# A Nanobody Against an Actinomycetota Ester Cyclase

Target, an ester cyclase from Actinomycetota (possibly one domain of it): MLRGYLACGDAGTLDDLGTWLHDDVVVHPSGGGPPYSGVPEAALTWAEAHEGLGSLRHEVHDVVAQRLPDGDDRVVARVRVSGTHDGAFLGLDPTGRPLAVDQGLFARVSQGRITELWEITDTGQALQQLGVVGVDQPLTPGPRPAGQPEPSEPVESPAATPTEPPDL

Starting binder, a nanobody: QVQLQESGGGSVQAGGSLRLSCVASGSTISFYTMDWYRQAPGKQRELVAGILRRGSTVYGDFVKGRFTISRDNAKNTVYLQMDSLKPEDTAVYYCAAKSYDRGGILLTYWGHGTQVTVSS

Folding the sequences together gives this model.
């Protein structure tokens, strides 16, 4: 199930996402951003990933599945996400660097389609590999003494504050 | 901060056409994925169309070839051409600009919306 979904997205065959995703799928993106719903929004998100990362690939390593009392399945996977930072990604201009990070996927599956998906991606690992963290600040020296405060403010691009949508 | 202003809404008979415009200020749209969303009373907001920075497009399933999104970065404007309009297309249409912050969180900037009303 998750392997087919990720293979579809990696291949860029986004018209086929409805094979793997329920029409009313809800996706909870990493980092606590707002969830989004539906196959078109998932396709948009995949298209964004392909614009940012050349040779995008999701390699599934561990899968755990549980049949739930209502007949749905819970499927959990440990995933390795890789690509080349050759477009805008994570708010960064392309660096040309390779990227390989860990991701956890938690899916609810009903009748062979994902109805809800949580994505947990190690963006800290991504930022280190792309040279944002640990390049522009002194890296933590060896083992850190107890009680040492966090490093000072990182170099960052101007962040725009999102506006609330107009009332529904 | 980007600010978005929609225009081109109004009333039209079924089978008619409208062209929505969304003019951006405060930033260039070349840095954003630009979307149109719509919301009818009592319904959830839904994606109508999106156009990525490099020009790829995505459409909601209900569009079925009737609408076309485009962008003109030189005019800082995104368009939605709506043809073969149906009463079901009656909604407030919102322009949105999307980008990700450094933490990977999606930031969305919304326009004020423009009303589209399609009479049978």
């Amino acid at each position: 199930m998750l392997r087919g979904y990720l293979a579809c997205g990696d291949a860029g065959t986004l018209d086929d996402l409805g094979t793997w995703l329920h029409d009313d799928v809800v996706v909870h993106p990493s980092g606590g951003g707002p969830p989004y719903s539906g196959v078109p929004e998932a396709a948009l998100t995949w298209a964004e990933a392909h614009e940012g990362l050349g040779s995008l690939r999701h390699e599934v390593h561990d899968v755990v599945a549980q049949r739930l009392p209502d007949g749905d399945d819970r499927v959990v996977a440990r995933v390795r996400v890789s690509g080349t930072h050759d477009g805008a990604f994570l708010g960064l201009d392309p660096t040309g660097r390779p990227l390989a990070v860990d991701q956890g996927l938690f899916a609810r599956v009903s009748q062979g389609r994902i109805t809800e998906l949580w994505e947990i991606t190690d963006t800290g690992q991504a930022l280190q590999q792309l040279g944002v963290v640990g390049v522009d600040q002194p890296l933590t020296p060896g083992p850190r003494p107890a009680g040492q405060p966090e490093p000072s403010e990182p170099v960052e691009s101007p962040a725009a504050t999102p506006t609330e949508p107009p009332d529904l | 901060q980007v600010q978005l202003q929609e225009s081109g809404g109004g009333s039209v008979q079924a089978g008619g056409s409208l062209r929505l415009s969304c003019v951006a200020s405060g930033s260039t749209i070349s840095f954003y994925t630009m979307d149109w969303y719509r919301q009818a009373p009592g319904k959830q907001r839904e994606l109508v169309a999106g156009i990525l920075r490099r020009g790829s497009t995505v459409y909601g399933d209900f569009v079925k070839g009737r609408f076309t999104i485009s962008r003109d970065n030189a005019k800082n404007t995104v368009y939605l051409q709506m043809d073969s309009l149906k009463p079901e297309d009656t909604a407030v249409y919102y322009c949105a600009a999307k980008s990700y912050d450094r933490g990977g969180i999606l930031l969305t900037y919304w326009g004020h919306g423009t009303q589209v009303t399609v009479s049978s």

Residues are numbered sequentially along each chain shown, so the nanobody numbers follow no antibody scheme.

In the starting model, the binder's second loop, CDR2, lies on a target helix, where Leu52 packs on Leu44, Ala47, Glu48 and Glu51. Nearby, Val58 packs on Pro40, Ala43 and Leu44, and Arg54 bonds to Glu51 and Asp86. This surface mixes small greasy residues with acidic ones. The binder's third loop, CDR3, reaches toward target loops and the chain's later residues, around Glu156 to Pro162.

All structures and outcomes here are computed: each effect comes from a model's scoring of a predicted interface, and no experiment has confirmed any of them.

## 1. R54K/V58M/G104L

Problem. In the starting design, Arg54 hydrogen-bonds to the target's Glu51 and to the backbone of Asp86. Val58 packs on Pro40, Ala43 and Leu44, while Gly104 only grazes Ser30 and Leu90. Is the R54K/V58M/G104L variant predicted to strengthen or weaken binding to the target?

Solution. Predicted to weaken it, by a large margin; the starting design stays the best so far. The pose shifts. Lys54 now only brushes Glu51, Met58 trades Pro40 for Ala47, and Leu104 packs on Thr121. Binder Thr33 also loses its hydrogen bond to Glu48. The lost polar contacts probably matter, but three mutations came together and none can be singled out.

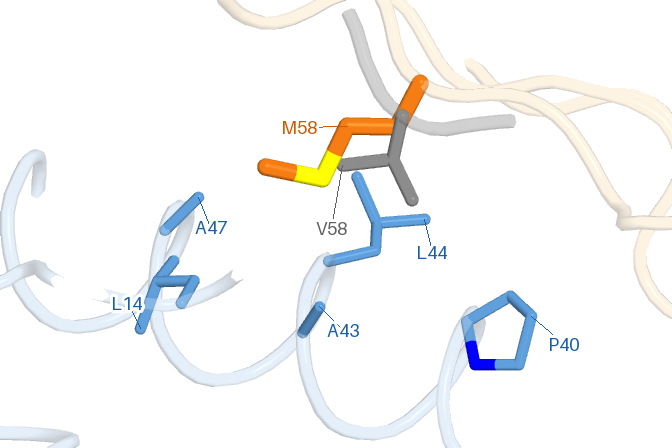
V58M in close-up, with the old side chain in gray, the new one in orange, and the target's Leu14, Pro40, Ala43, Leu44 and Ala47 in blue. Throughout, dashed lines are the polar contacts of just the one model drawn; only those that persist from model to model count as bonds in the text.

## 2. V58L/L107F

Problem. Val58 sits in CDR2 against the target's Pro40, Ala43 and Leu44. Leu107, in CDR3, packs on Pro162. Both mutations swap one greasy side chain for a larger one. True or false: V58L/L107F strengthens binding to the target.

Solution. False; predicted binding gets much weaker, and the starting design remains the best so far. The model settles on no trustworthy pose, so there are no new contacts to read. Added bulk may be hard to fit at one or both positions, but the variant does not show which.

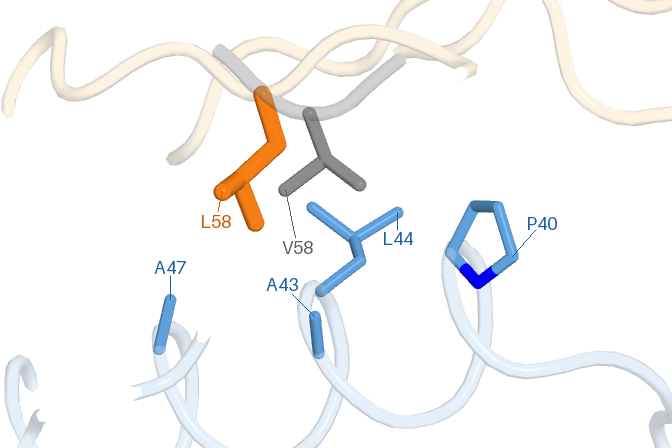
V58L in close-up, with the target's Pro40, Ala43, Leu44 and Ala47.

## 3. L52D/R102M

Problem. Leu52 is the greasy centre of CDR2, packed on the target's Leu44, Ala47, Glu48 and Glu51. Arg102, in CDR3, packs on Glu156. Good or bad for binding: L52D/R102M?

Solution. Bad, and heavily so, in the prediction; the best design so far is unchanged. Again the model offers no reliable pose. A likely reason is that Asp52 would put a negative charge where leucine met greasy residues and two glutamates, though R102M may contribute too.

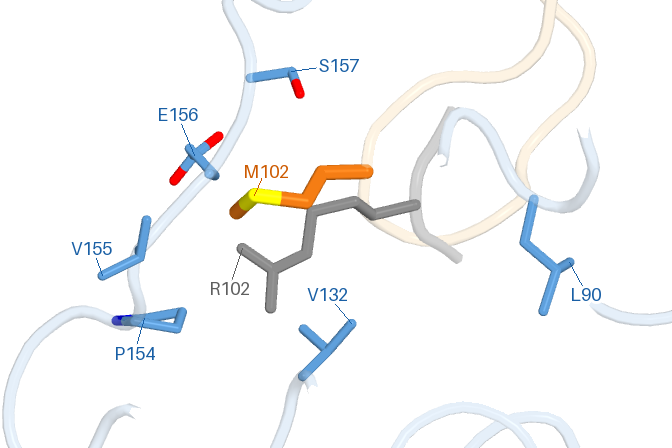
R102M laid onto the earlier design's pose, with the target's Leu90, Val132, Pro154, Val155, Glu156 and Ser157.

## 4. T28D/L106P

Problem. Thr28, in CDR1, has no steady contact with the target, and Leu106, in CDR3, only skims Pro34. Is the T28D/L106P variant predicted to strengthen or weaken binding to the target?

Solution. Neither; predicted binding stays about the same, and the starting design is kept. The pose shifts, Pro106 packs on the target's Gly33, and binder Tyr100 now packs on Gly91. Asp28 still touches nothing steadily. Replacing two residues that contributed little contact probably left little to lose.

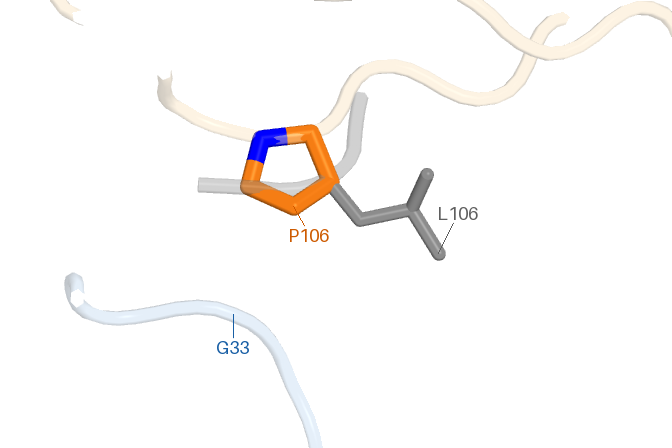
L106P in close-up, with the target's Gly33.

## 5. Y100L/R102P

Problem. Tyr100 lightly touches the target's Leu90 and Gly91, and Arg102 packs on Glu156. Both belong to CDR3. True or false: Y100L/R102P strengthens binding to the target.

Solution. False; predicted binding gets much weaker, and the starting design still leads. Leu100 actually gains contact, packing on Leu90 and pairing backbone to backbone with Gly91. Pro102, however, only grazes Leu90 and Leu127 as the pose shifts. Losing the arginine's contact with acidic Glu156 may hurt, but the two mutations cannot be separated.

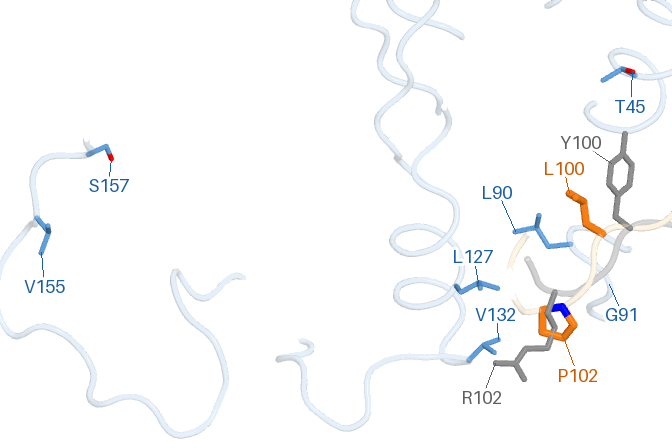
Y100L and R102P in close-up, with the target's Thr45, Leu90, Gly91, Leu127, Val132, Val155 and Ser157.

## 6. R53Q/I105R

Problem. Arg53, in CDR2, barely reaches the target's Glu51 and Ala88. Ile105, in CDR3, packs on Gly31. Good or bad for binding: R53Q/I105R?

Solution. Good, according to the prediction. This variant becomes the best design so far, and both mutations are carried forward. The pose shifts; Gln53 gains a hydrogen bond from its backbone to Glu51, while Arg105 holds no steady contact. The new bond may help, but the contacts do not fully explain the gain or divide it between the mutations.

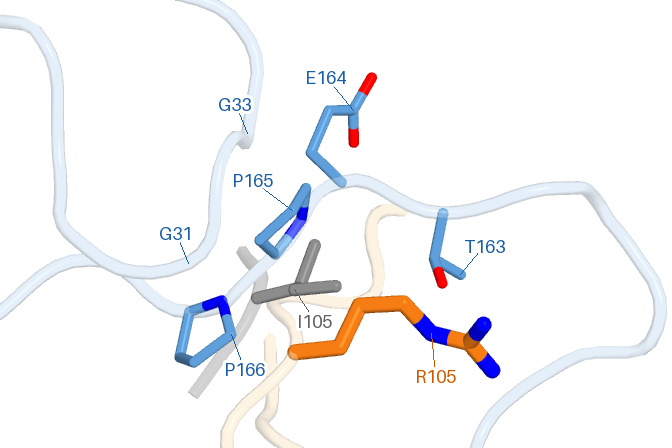
I105R in close-up, with the target's Gly31, Gly33, Thr163, Glu164, Pro165 and Pro166.

## 7. L52W/L106G

Problem. In the new best design, Leu52 still packs on the target's Leu44, Ala47, Glu48 and Glu51, whereas Leu106 has no steady contact. Is the L52W/L106G variant predicted to strengthen or weaken binding to the target?

Solution. Predicted to weaken it severely; the R53Q/I105R design stays in place. No dependable pose emerges. Tryptophan is greasy like leucine but much larger, so size is a plausible obstacle at position 52, with L106G as a possible accomplice.

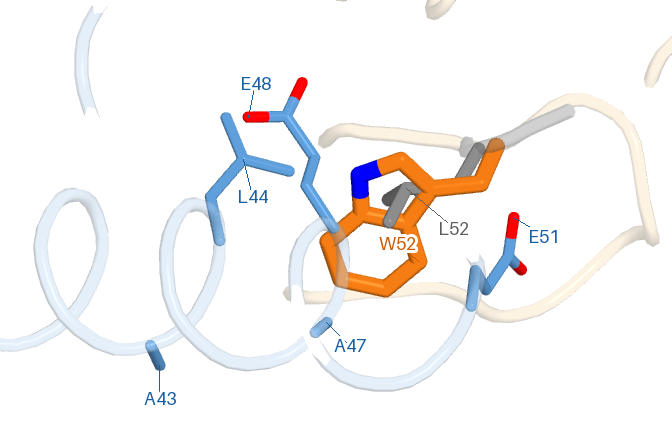
L52W laid onto the earlier design's pose, with the target's Ala43, Leu44, Ala47, Glu48 and Glu51.

## 8. L52Q/V58F/G104W

Problem. Leu52 and Val58 together cover the target's helix from Pro40 to Glu51. Gly104, in CDR3, lightly touches Leu90 and Thr123. True or false: L52Q/V58F/G104W strengthens binding to the target.

Solution. False; predicted binding gets much weaker, so the best design so far stands. The model finds no pose worth reading. The variant puts a polar side chain at 52 and large aromatic ones at 58 and 104; any of these could disturb the fit, and the result does not say which does.

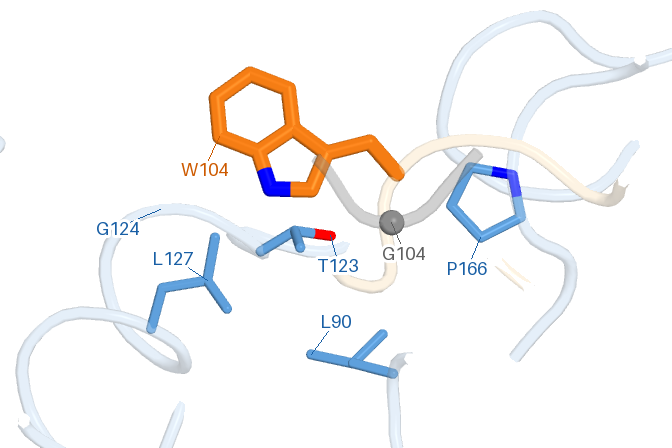
G104W laid onto the earlier design's pose, with the target's Leu90, Thr123, Gly124, Leu127 and Pro166.

## 9. S99G/R102L

Problem. Ser99 makes no steady contact. Arg102, since the earlier shift in pose, packs on the target's Leu92. Good or bad for binding: S99G/R102L?

Solution. Bad, by a wide predicted margin; the best design so far is retained. The pose moves again, and neither Gly99 nor Leu102 makes a steady contact. Losing the touch on Leu92 may be part of the reason, though it looks small beside so large a drop.

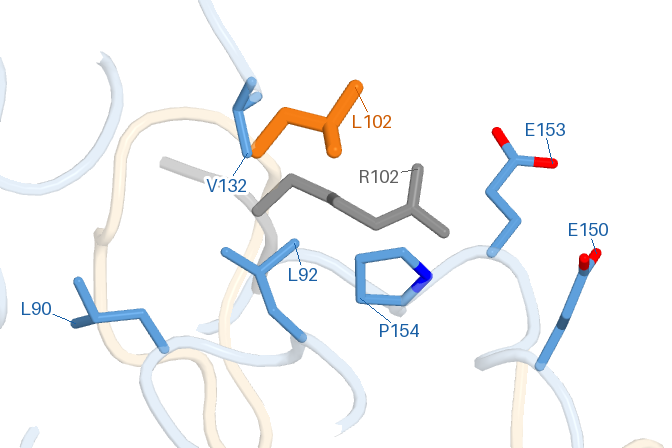
R102L in close-up, with the target's Leu90, Leu92, Val132, Glu150, Glu153 and Pro154.

## 10. L52Q/S99P/Y109T

Problem. Leu52 packs on the target's helix as before; Ser99 and Tyr109, both in CDR3, hold no steady contacts. Is the L52Q/S99P/Y109T variant predicted to strengthen or weaken binding to the target?

Solution. Predicted to weaken it greatly, leaving the best design so far untouched. The pose is not reliable enough to interpret. Since only Leu52 had contacts to lose, its change to a polar side chain is the likeliest culprit, but this remains an inference.

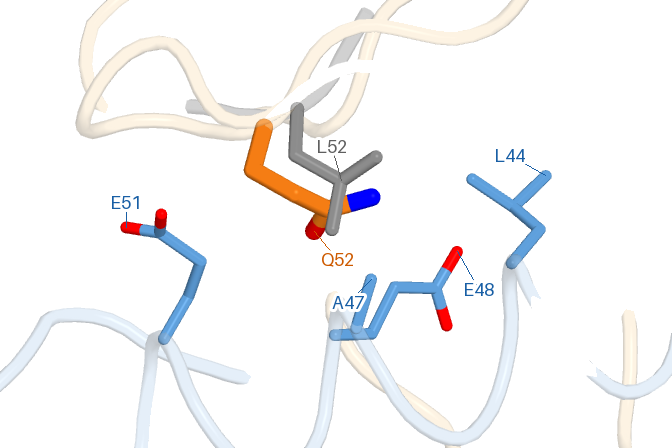
L52Q in close-up, with the target's Leu44, Ala47, Glu48 and Glu51.

## 11. D35E/L52E/S56M

Problem. Asp35, in CDR1, skims the target's Leu44. Leu52 packs on Leu44, Ala47, Glu48 and Glu51, and Ser56 hydrogen-bonds to Glu51 through both backbone and side chain. True or false: D35E/L52E/S56M strengthens binding to the target.

Solution. False; predicted binding gets much weaker, and the best design so far holds. No pose can be trusted. Glu52 would bring negative charge toward Glu48 and Glu51, and Met56 cannot replace the serine side chain's hydrogen bond. Either is a plausible cause.

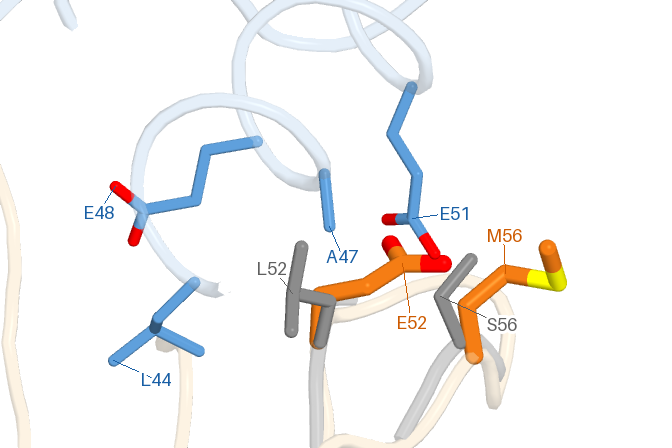
L52E and S56M laid onto the earlier design's pose, with the target's Leu44, Ala47, Glu48 and Glu51.

## 12. G103V/Y109W

Problem. Gly103 barely meets the target's Thr123, and Tyr109 has no steady contact. Good or bad for binding: G103V/Y109W?

Solution. Neither good nor bad; predicted binding is essentially level, and the best design so far is kept. Yet contacts appear as the pose shifts: Val103 hydrogen-bonds through its backbone to Thr123, and Trp109 packs on Pro162. The contacts do not explain why these additions bring no predicted benefit.

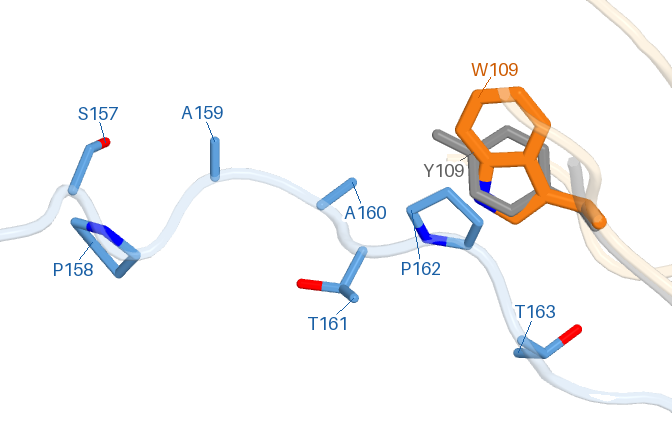
Y109W in close-up, with the target's Ser157, Pro158, Ala159, Ala160, Thr161, Pro162 and Thr163.

## 13. R54K/R102V

Problem. Arg54 bonds to the target's Glu51 and forms a salt bridge with Asp86. Arg102 packs on Leu92. Is the R54K/R102V variant predicted to strengthen or weaken binding to the target?

Solution. Predicted to strengthen it. Both mutations join the best design so far. Lys54 keeps the bonds to Glu51 and the salt bridge, and its side chain adds a hydrogen bond to the backbone of Asp86. Val102 packs on Leu127, and binder Tyr100 now packs on Glu48 in the shifted pose. Keeping the positive charge at 54 and placing a greasy side chain against Leu127 may both help.

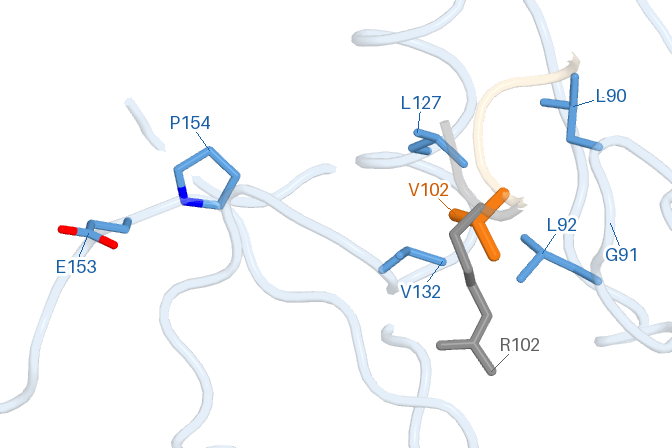
R102V in close-up, with the target's Leu90, Gly91, Leu92, Leu127, Val132, Glu153 and Pro154.

## 14. F31R/K98R/Y100H

Problem. Phe31, in CDR1, has no steady contact. Lys98 forms a salt bridge with the target's Glu41, and Tyr100 hydrogen-bonds to and packs on Glu48. True or false: F31R/K98R/Y100H strengthens binding to the target.

Solution. True, predicted binding improves, and all three mutations are carried forward. Arg31 forms a salt bridge with Asp93. Arg98 moves its salt bridge to Glu48 and packs on Leu44, while His100 keeps the hydrogen bond to Glu48 but not the packing. The added positive charge facing Asp93 is a likely contributor, though the three effects are not isolated.

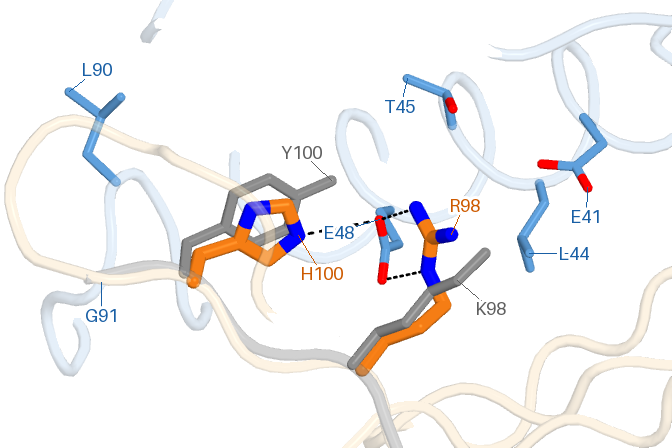
K98R and Y100H in close-up, with the target's Glu41, Leu44, Thr45, Glu48, Leu90 and Gly91.

## 15. Y59V/G103I

Problem. Tyr59 lightly touches the target's Pro40. Gly103 now pairs backbone to backbone with Leu90. Good or bad for binding: Y59V/G103I?

Solution. Bad, in the prediction, though the loss is more moderate than many; the best design so far remains. Val59 has no steady contact, and Ile103 only brushes Gly31, Leu90 and Thr123. Val102 also loses its packing on Leu127. New contacts, a Lys64 salt bridge with Asp15 and a His100 backbone pairing with Gly91, evidently do not compensate. The lost contacts are a likely reason.

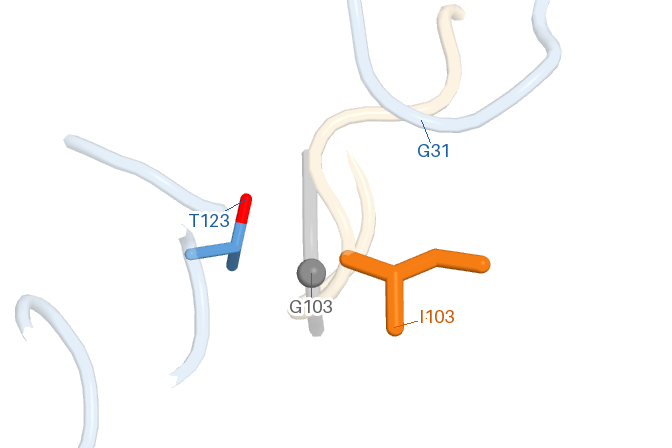
G103I in the new pose with the old binder laid onto it, and the target's Gly31 and Thr123.

## 16. L52R/V102I

Problem. Leu52 packs on the target's Leu44, Ala47, Glu48 and Glu51; Val102 packs on Leu127. Is the L52R/V102I variant predicted to strengthen or weaken binding to the target?

Solution. Predicted to weaken it, by a large margin, so the best design so far is unchanged. Arg52 gains a salt bridge with Glu51 but no longer packs on Leu44 or Ala47. Ile102 merely grazes Leu90 and Leu127. Hydrogen bonds made by Lys54, Gly55 and Gly103 disappear too. The new charge pair probably cannot repay the lost greasy packing and bonds.

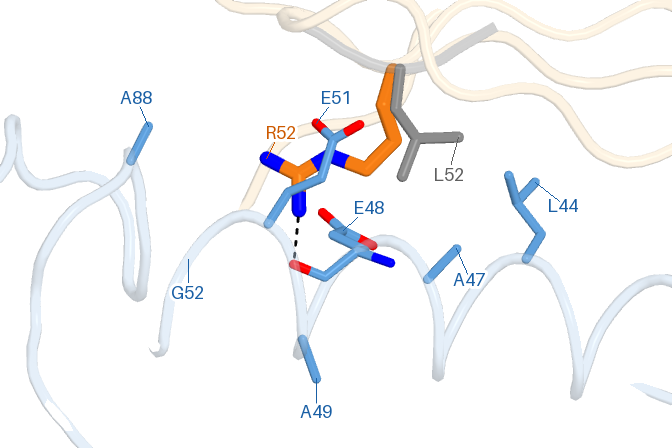
L52R in close-up, with the target's Leu44, Ala47, Glu48, Ala49, Glu51, Gly52 and Ala88.

## The design that results

The overall best is the F31R/K98R/Y100H variant, which also carries R53Q, I105R, R54K and R102V. Its binding is predicted to be far stronger than the starting design's.

Final binder: QVQLQESGGGSVQAGGSLRLSCVASGSTISRYTMDWYRQAPGKQRELVAGILQKGSTVYGDFVKGRFTISRDNAKNTVYLQMDSLKPEDTAVYYCAARSHDVGGRLLTYWGHGTQVTVSS

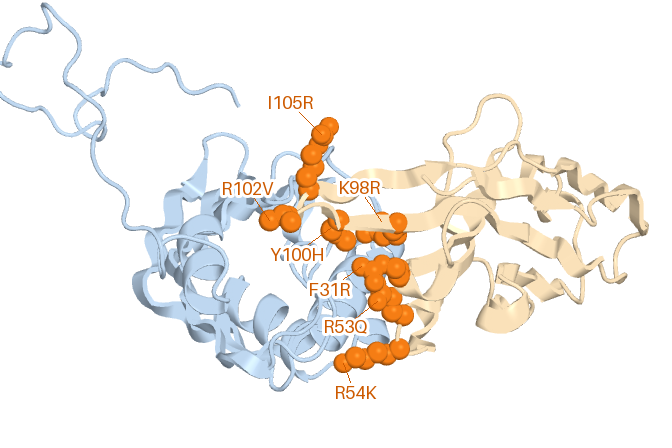
The whole final complex, with the target in pale blue, the binder in pale orange, and the side chains that differ from the start as orange spheres.

## What this target wants from a binder

The predictions favor a compact, greasy centre in CDR2. Leu52 covers Leu44, Ala47 and the flanks of Glu48 and Glu51, and every variant replacing it, whether with an acidic, polar, aromatic or basic residue, is predicted to be far weaker. Each had partner mutations, but the pattern is consistent. Val58 is similar: methionine, leucine and phenylalanine all appear in much weaker variants, so a small greasy side chain is the safer choice there.

Around that centre, the target's acidic residues favor positive charge and hydrogen bonds. A basic residue at 54 suits Glu51 and Asp86, although R54K also occurs in a much weaker variant, so its setting matters. Arg31 facing Asp93 and Arg98 facing Glu48 belong to the best design, as does His100, but their separate worth is untested. Ser56 bonds to Glu51 and is best left alone.

In CDR3, valine at 102 suits Leu127, while methionine, proline, leucine and isoleucine all sit in much weaker variants; greasiness alone is not enough. Gly103 is best kept for its backbone pairing with Leu90, and bulk at Gly104 looks risky.

Above all, avoid negative charge near Glu48 and Glu51, and avoid trading the packing of Leu52 for a salt bridge. More contacts do not guarantee stronger predicted binding.